# Shaping a nanobody for a DUF4375 protein

The target is a DUF4375 domain-containing protein from Actinoplanes: MADRDVLRDVWNRACEDEGTGVGDRHLSALLLVDGMVQNGGPNHAADSCEPGQIAAAAAAARYFGMGDLAALIEELPTAASDSGDENAEDRLSAAYHRLMPDGERLDAAFAARYDAAPEDFDPVES

The starting nanobody, numbered sequentially along its chain: DVQLQESGGGLVQAGGSLRLSCAASGSTSLIAYMGWWRQAPGKEREFVARIAGSGNSYLADSVKGRFTISIDSAENTLALQMNRLKPEDTAVYYCFAHAFGNYWGQGTQVTVSS

Folding the sequences together gives this model.
């Protein structure tokens, strides 16, 4: 229902950690952790993200209706370099891929939330 | 917008090799990661591999050890090196890039004969 150009603008400002609405903050938190997983795997996310960032990303996944992803995000610390779990990187990489095989699920979950509660996001201005 | 163009497909005997390339143009700074999916006749699209700008890659179990995904910085292109090809690798291979929305190439046919 929302214009694709509007959705793209909201997404892009979240990539820059901008926007002040509760939806903007959730999108930014989720994209940060998703980006760390894509750029370096679960180990990279676990080593690079603070516990609060992991918690915020999990809360964001729930806000977008992805409870299974939220639970997986909460497991990411088990892939940390100092955890001693040698199998976590492969296991969590495979699990993450199963839930997020491409960007389409996240795109759709974001668009659905925007359509249901556009007031959660700052206005888009051209 | 991002435009993707695949090349390098063709016919090869089992055990052989092919190298696919994907050139990206347009608003490429927005791309978070790129990769390859494939689709055989009558089957659903199947993930093959993806790579992020960092060089971090993830490959499907069915191609691990045989395929390598990389970025050719001299040509600004994504590549998929496919070794020890099998008849079950026969498919149309699609380049994809993820930003907001997925962008797809038109596909390149790979046919592996026994």
């Amino acid at each position: 229902m929302a214009d694709r150009d509007v959705l793209r603008d909201v997404w892009n400002r979240a990539c820059e950690d901008e926007g002040t609405g509760v939806g903007d903050r959730h999108l930014s938190a989720l994209l940060l952790v998703d980006g760390m997983v894509q750029n370096g795997g679960p180990n990279h996310a676990a080593d690079s993200c603070e516990p609060g960032q992991i918690a915020a990303a999990a809360a964001a996944a729930r806000y977008f209706g992805m409870g299974d992803l939220a639970a997986l995000i909460e497991e990411l610390p088990t892939a940390a370099s100092d955890s001693g779990d040698e199998n976590a990187e492969d296991r969590l990489s495979a699990a993450y891929h199963r839930l997020m095989p491409d960007g389409e699920r996240l795109d759709a979950a974001f668009a659905a939330r925007y359509d249901a509660a556009p007031e959660d996001f700052d206005p888009v201005e051209s | 917008d991002v435009q993707l163009q695949e090349s390098g497909g063709g016919l090869v005997q089992a055990g052989g090799s092919l190298r696919l390339s994907c050139a990206a143009s347009g608003s490429t700074s927005l791309i978070a990661y790129m990769g390859w999916w494939r689709q055989a006749p009558g089957k659903e699209r199947e993930f093959v591999a993806r790579i992020a700008g960092s060089g971090n890659s993830y490959l499907a179990d069915s191609v691990k050890g045989r395929f390598t995904i990389s970025i050719d910085s001299a040509e600004n292109t994504l590549a998929l090196q496919m070794n020890r090809l099998k008849p079950e690798d026969t498919a149309v291979y699609y380049c994809f890039a993820h930003a907001f929305g997925n962008y797809w190439g038109q596909g390149t046919q790979v046919t592996v004969s026994s």

All structures and binding effects here are computed, and would need experiments to confirm them.

## Step 1: G101F

Which way, if any, does G101F in the binder's CDR3 move binding? Upward, in the prediction. Glycine makes a backbone hydrogen bond to target D107, whereas phenylalanine rests against target R4, plausibly adding buried surface. Binder Y33 also gains contact with target D102, and binder R50 bonds to the backbone of target P101. This variant becomes the parent sequence.

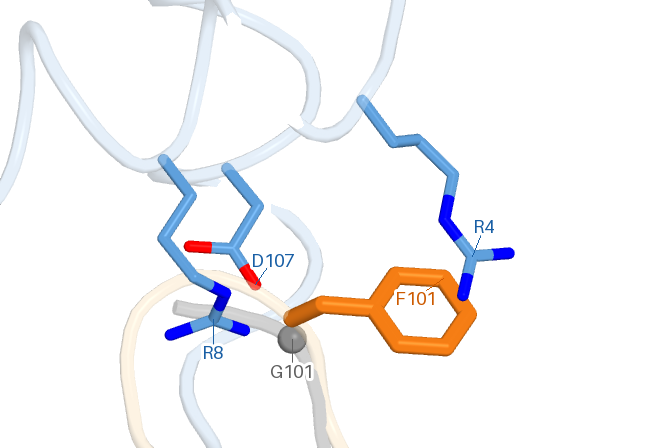
G101F near target R4, R8 and D107, with the old side chain gray, the new one orange and target residues blue. The close-ups each come from a single predicted structure, whose polar contacts are dashed; a bond that most other predictions lack is treated as absent in the text.

## Step 2: R50S

Does R50S in CDR2 damage binding? It does; predicted binding suffers badly. Arginine hydrogen-bonds to target Q38, H97 and the P101 backbone. Serine is probably too short to span these sites, and the variant has no reliable modelled placement. The parent sequence stands.

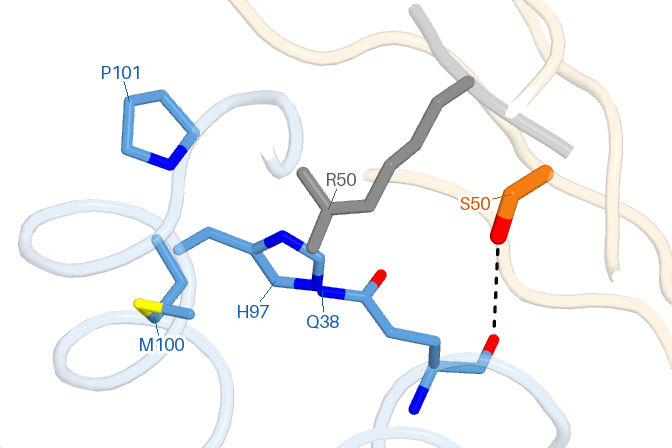
R50S beside target Q38, H97 and P101.

## Step 3: L30M+Y33R+N56V+F100Y

What happens to binding with L30M+Y33R+N56V+F100Y? It likely falls steeply, so the set is dropped. In the parent sequence, CDR1's L30 grazes target N12, while Y33 meets target Q38, D102 and G103. CDR2's N56 lies along target Q38 to G40, and CDR3's F100 sits among target L7, R8, W11, D107 and F110. The variant's placement is uncertain, and no single replacement can be blamed.

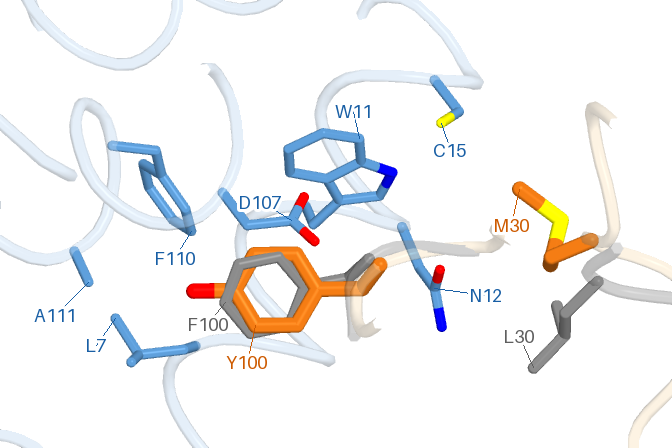
F100Y and L30M near target L7, W11, N12 and F110.

## Step 4: A52I

Does A52I in CDR2 help or harm? It harms predicted binding severely and is discarded. Alanine's methyl group lies against target N39. With isoleucine no dependable complex emerges, suggesting little room for a branched side chain.

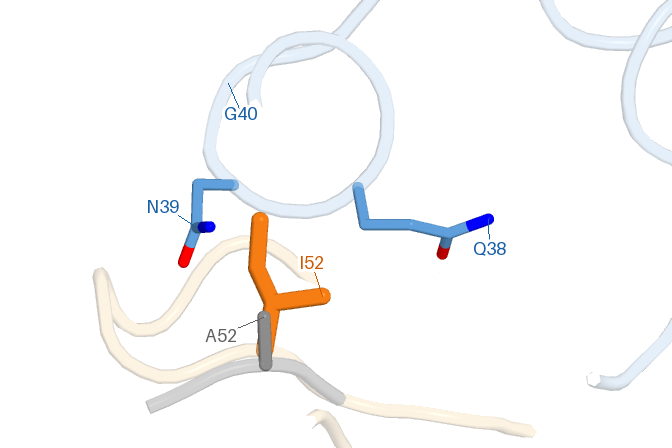
A52I overlaid on the parent sequence's pose, beside target Q38, N39 and G40.

## Step 5: A52T

Is A52T an improvement or a liability? A large liability in the prediction, so alanine stays. Threonine only brushes target Q38 and N39, and binder S54 no longer nestles against N39. Though smaller and more polar than isoleucine, threonine also branches near the backbone and may crowd the same spot.

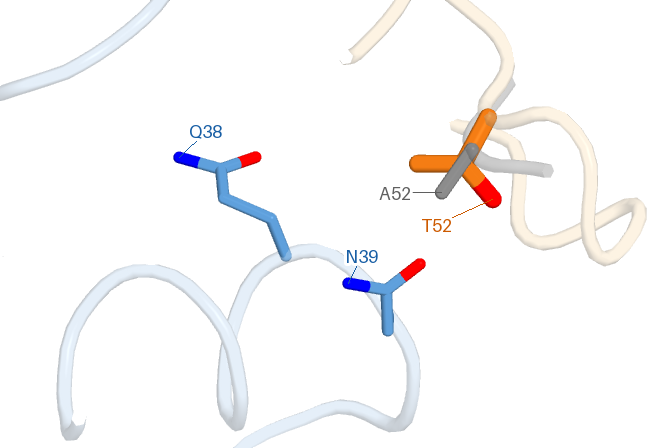
A52T beside target Q38 and N39.

## Step 6: F100I

In what direction does F100I in CDR3 shift binding? Sharply downward, as computed, and phenylalanine stays. Isoleucine keeps target R8 and W11 but loses L7, D107 and F110. It seems unable to cover this partly hydrophobic, helical surface as a flat ring does.

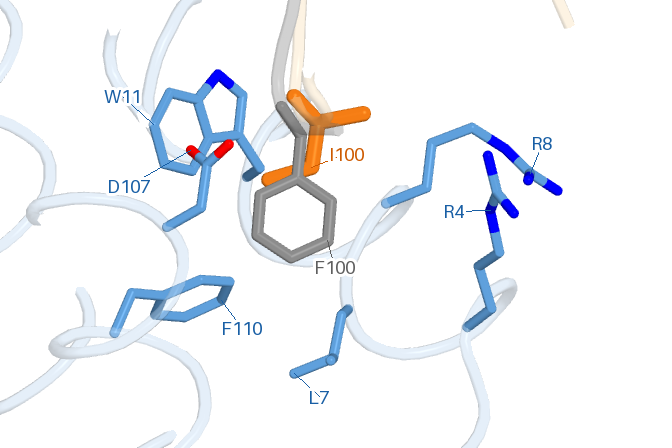
F100I among target L7, R8, W11, D107 and F110.

## Step 7: F100Q

Is binding damaged by F100Q? Yes, predicted binding suffers, and the parent sequence is kept. Glutamine likewise retains only target R8 and W11, and binder Y58 loses target S93. Binder R50 and N102 gain bonds to the target backbone at M100 and G103 respectively, and binder F101 reaches target R8, but these apparently cannot make up for the ring.

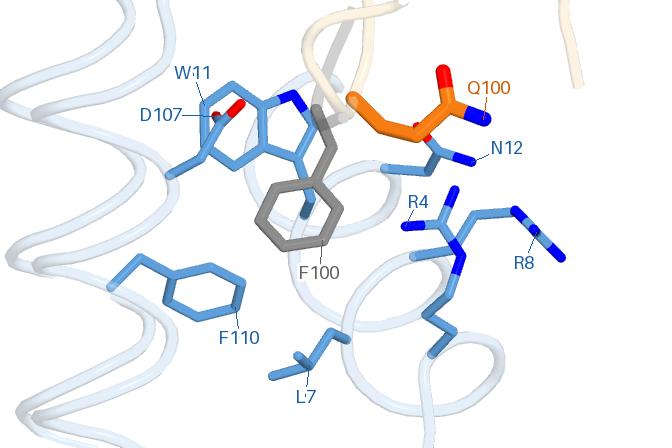
F100Q among target L7, R8, W11 and F110.

## Step 8: L30R

What becomes of binding in the L30R variant? It likely goes up. Leucine in CDR1 hardly reaches target N12, while arginine lies against it and forms a salt bridge with target E16. A long, positive side chain appears to suit this polar stretch of helix, even though binder N102 loses contact with target E104. L30R joins the parent sequence.

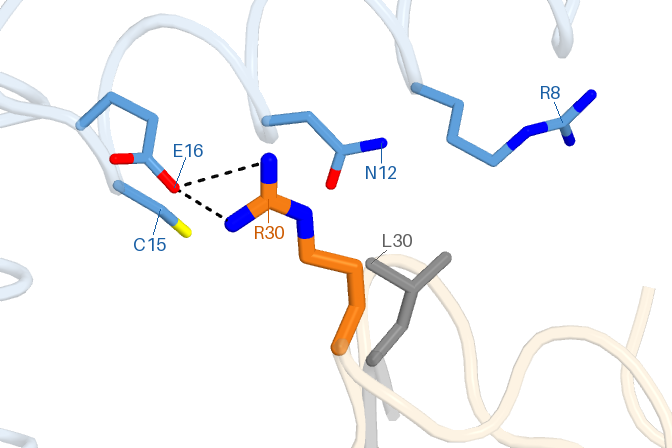
L30R beside target N12 and E16.

## Step 9: F100M

Does F100M help the binder or harm it? It harms, by prediction, and is set aside. Methionine retains target R8, W11, D107 and F110 but misses L7, and binder framework residue W37 loses a hydrogen bond to target D102. A flexible hydrophobic chain seems an incomplete substitute for the ring.

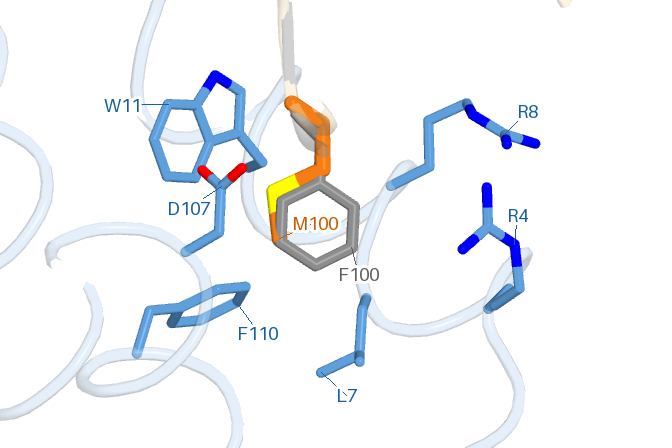
F100M among target L7, R8, W11, D107 and F110.

## Step 10: R30K+R50Q+Y58N+Y103H

Does R30K+R50Q+Y58N+Y103H improve binding, or is it a liability? It is a major predicted liability and is not retained. The set alters binder R30 at target N12 and E16, R50 at target Q38, H97 and P101, Y58 at target S93, A94 and H97, and Y103, which skims target R8. No trustworthy pose results. Step 2 makes the loss of R50 a suspect, but nothing here isolates it.

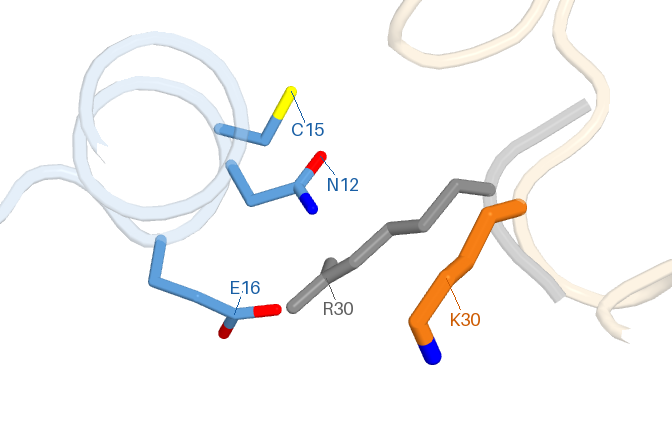
R30K overlaid on the parent sequence's pose, near target N12, C15 and E16.

## Step 11: F100L

Which way does F100L move binding? Far downward in the prediction, so phenylalanine remains. Leucine touches the same target residues, and binder D1 gains a salt bridge with target R4. However, binder Y33, W37 and R50 lose hydrogen bonds to the target's P101–D102 loop segment. The local contacts do not explain the drop; a different shape may shift the wider interface.

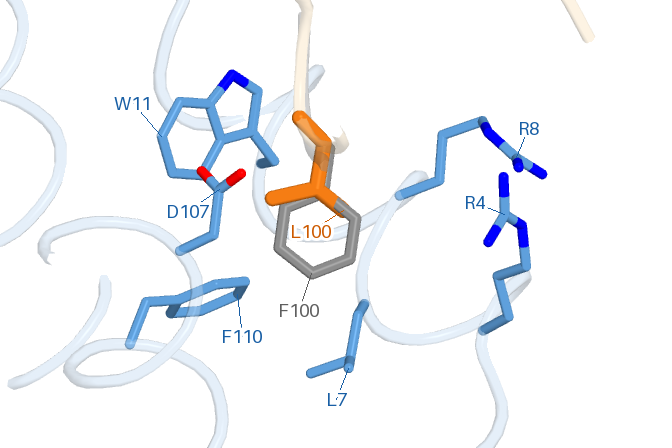
F100L among target L7, R8, W11, D107 and F110.

## Step 12: H98R

Does H98R in CDR3 damage binding? It doesn't; predicted binding improves. Histidine rests against target W11 and G103. Arginine gives up W11 but stays against G103, bonds to its backbone and forms a salt bridge with target D107. Matching that negative charge probably outweighs binder Y33's lost contacts with target D102 and G103. H98R enters the parent sequence.

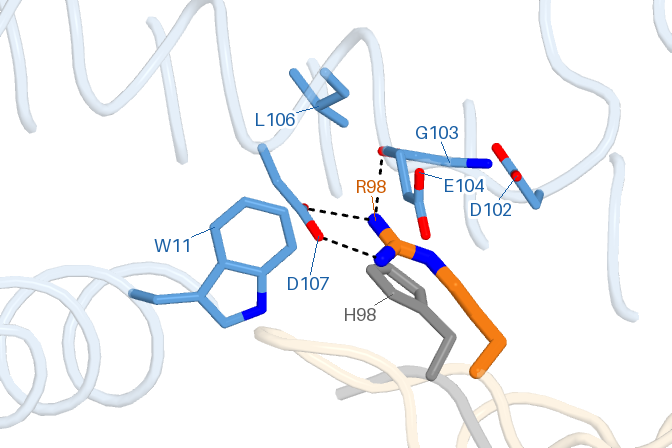
H98R near target W11, G103 and D107.

## Step 13: F96T

What happens to binding with F96T, at the base of CDR3? It likely stays about level. Phenylalanine leans on target D102, whereas threonine makes no lasting contact, and binder Y58 loses target A94. Those contacts appear to contribute little. The parent sequence keeps F96.

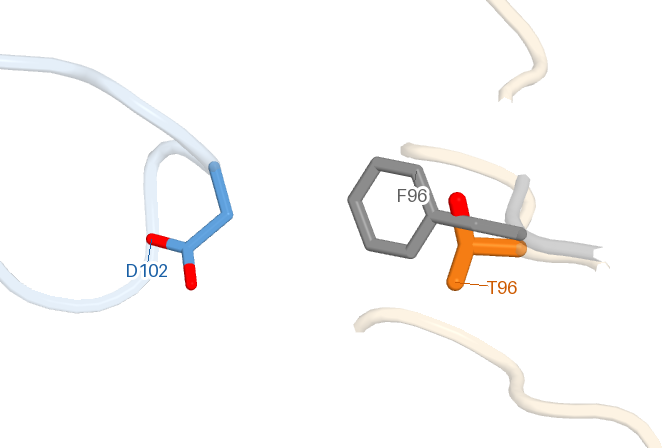
F96T near target D102.

## Step 14: R50E

Is R50E helpful or harmful? Very harmful to predicted binding, and arginine stays. Its hydrogen bonds to target Q38 and H97 give way to glancing contacts with Q38, H97 and P101. Glutamate, like serine, lacks arginine's reach and positive, hydrogen-donating tip, which may explain both results.

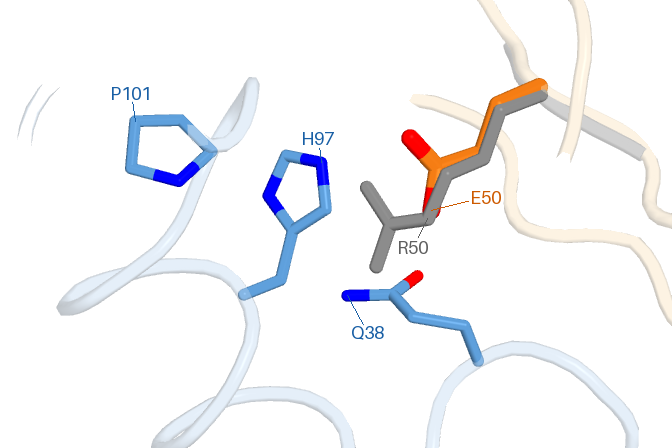
R50E beside target Q38, H97 and P101.

## Step 15: R98Y

Is R98Y a gain or a liability? A liability, as modelled, so R98 stays. Tyrosine contacts target W11, G103 and D107 and hydrogen-bonds to D107, but loses the salt bridge and the G103 backbone bond. Elsewhere, changes are mixed: binder D1 pairs with target R4 and R8, while binder R30 loses target N12. As with histidine, a ring seems less useful here than a full positive charge.

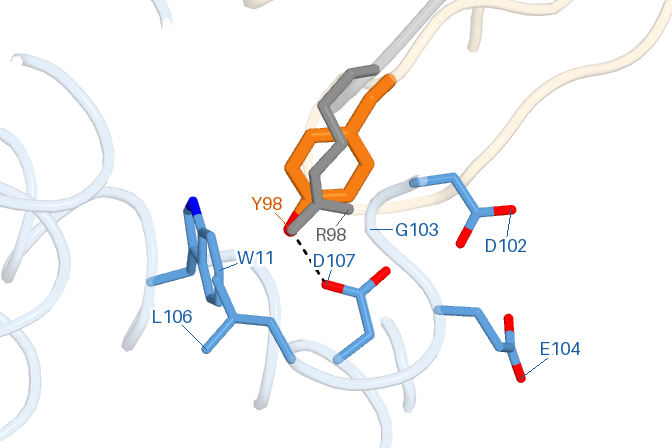
R98Y near target W11, G103 and D107.

## Step 16: Y33L

Where does Y33L in CDR1 take binding? Steeply downward in the prediction, and tyrosine is kept. Both side chains meet target Q38, and the variant even adds contacts, including hydrogen bonds from binder W37 and W104 to target D102 and E104 respectively. The contacts leave this loss unexplained.

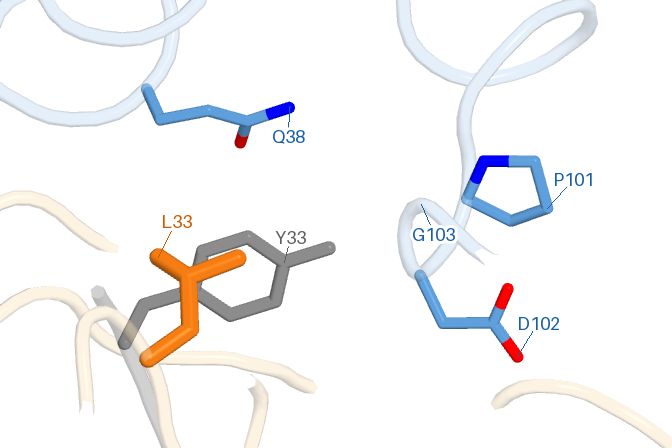
Y33L near target Q38, D102 and G103.

## Step 17: R30K+N56H+F96H+F101W

Does R30K+N56H+F96H+F101W damage binding? No, predicted binding improves, and the whole set passes into the parent sequence.

Binder W101 trades phenylalanine's contact with target R4 for L7, W11, D107, F110 and A111, and hydrogen-bonds to D107. It takes over D107 and F110 from binder F100. Binder H56 swaps a bond to the target's Q38 backbone for one to G41, lying along N39 to G41. Meanwhile, binder K30 loses the salt bridge with target E16, and H96 only grazes target D102.

Elsewhere, binder D1 pairs with target R8, and binder R98 bonds to the target's D102 backbone. Tryptophan's broad ring is a plausible contributor, but no replacement is tested alone.

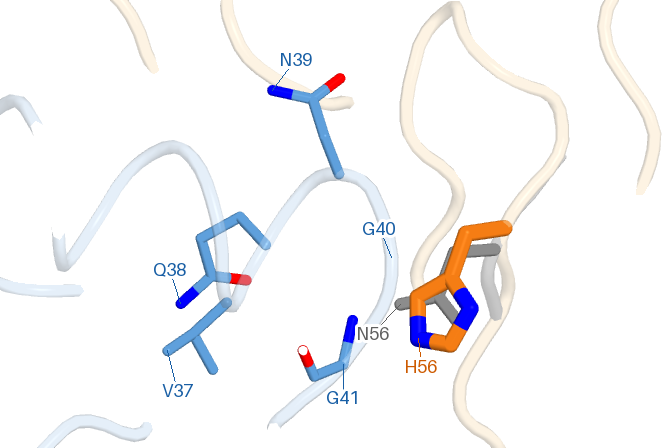
N56H beside target Q38, N39, G40 and G41.

## Step 18: Y58H

What becomes of binding with Y58H in CDR2? It likely goes down, so tyrosine stays. Tyrosine spans target S93 and H97, while the smaller histidine reaches only H97. Binder H56 also loses its bond to target G41, suggesting that the larger ring helps seat this loop.

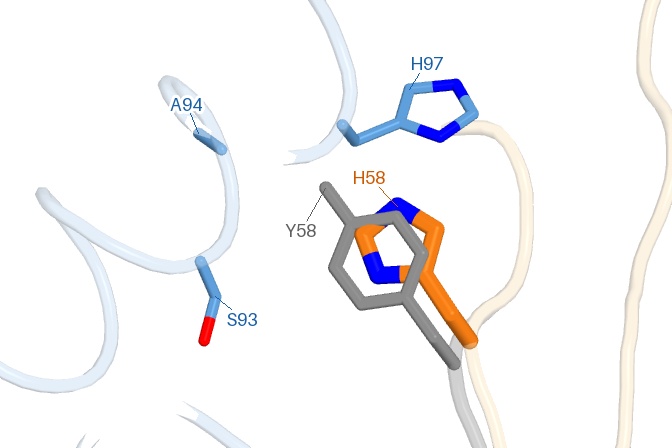
Y58H beside target S93, A94 and H97.

## Step 19: Y58E

Does Y58E help or harm? It harms predicted binding and is not adopted. Glutamate loses target S93 and scarcely meets H97. Binder R50 and S54 gain contacts, but binder D1 loses its salt bridge with target R8 and H56 fits less closely against target G41. Again, tyrosine's coverage of this helix seems to matter.

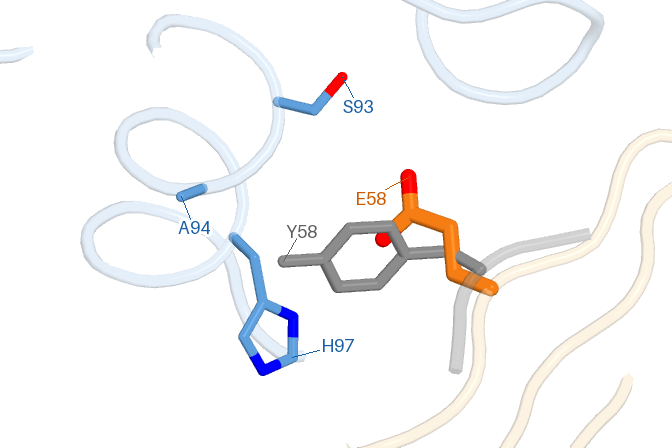
Y58E beside target S93, A94 and H97.

## What this target wants from a binder

The best design comes from step 17 and carries L30K+N56H+F96H+H98R+G101W relative to the start. Its predicted binding is far better, and its interface is modelled with confidence.

Its sequence is: DVQLQESGGGLVQAGGSLRLSCAASGSTSKIAYMGWWRQAPGKEREFVARIAGSGHSYLADSVKGRFTISIDSAENTLALQMNRLKPEDTAVYYCHARAFWNYWGQGTQVTVSS

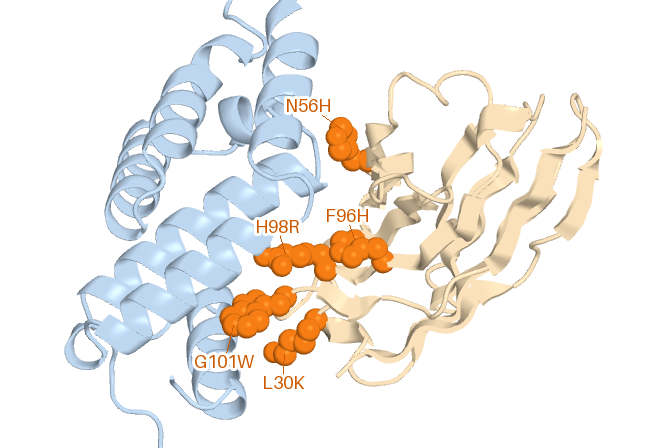
The final complex, with the target pale blue, the binder pale orange and side chains that differ from the start as orange spheres.

In CDR3, the predictions favor aromatic rings against the target's helical patch around L7, W11 and F110: phenylalanine at binder position 100 and, within the best combination, tryptophan at 101. Beside them, they favor arginine at 98, pairing with target D107 and bonding to the D102–G103 backbone.

In CDR2, they favor arginine at 50 for target Q38 and H97, a small alanine at 52 against target N39, and tyrosine at 58 across target S93 and H97. Binder H56 fits the target's glycine loop, though its own contribution is unknown. Binder Y33 is worth keeping at target Q38, while framework W37 and F47, never varied, meet target P101–D102 and H97 respectively.

Binder positions 30 and 96 look more tolerant. Arginine is preferred to leucine at 30, yet the best design does without its salt bridge.

The predictions disfavor shortening or reversing the charge of binder R50, branching at 52, removing the rings at 33 and 100, and shrinking Y58. Touching the same target residues is not enough to preserve predicted binding.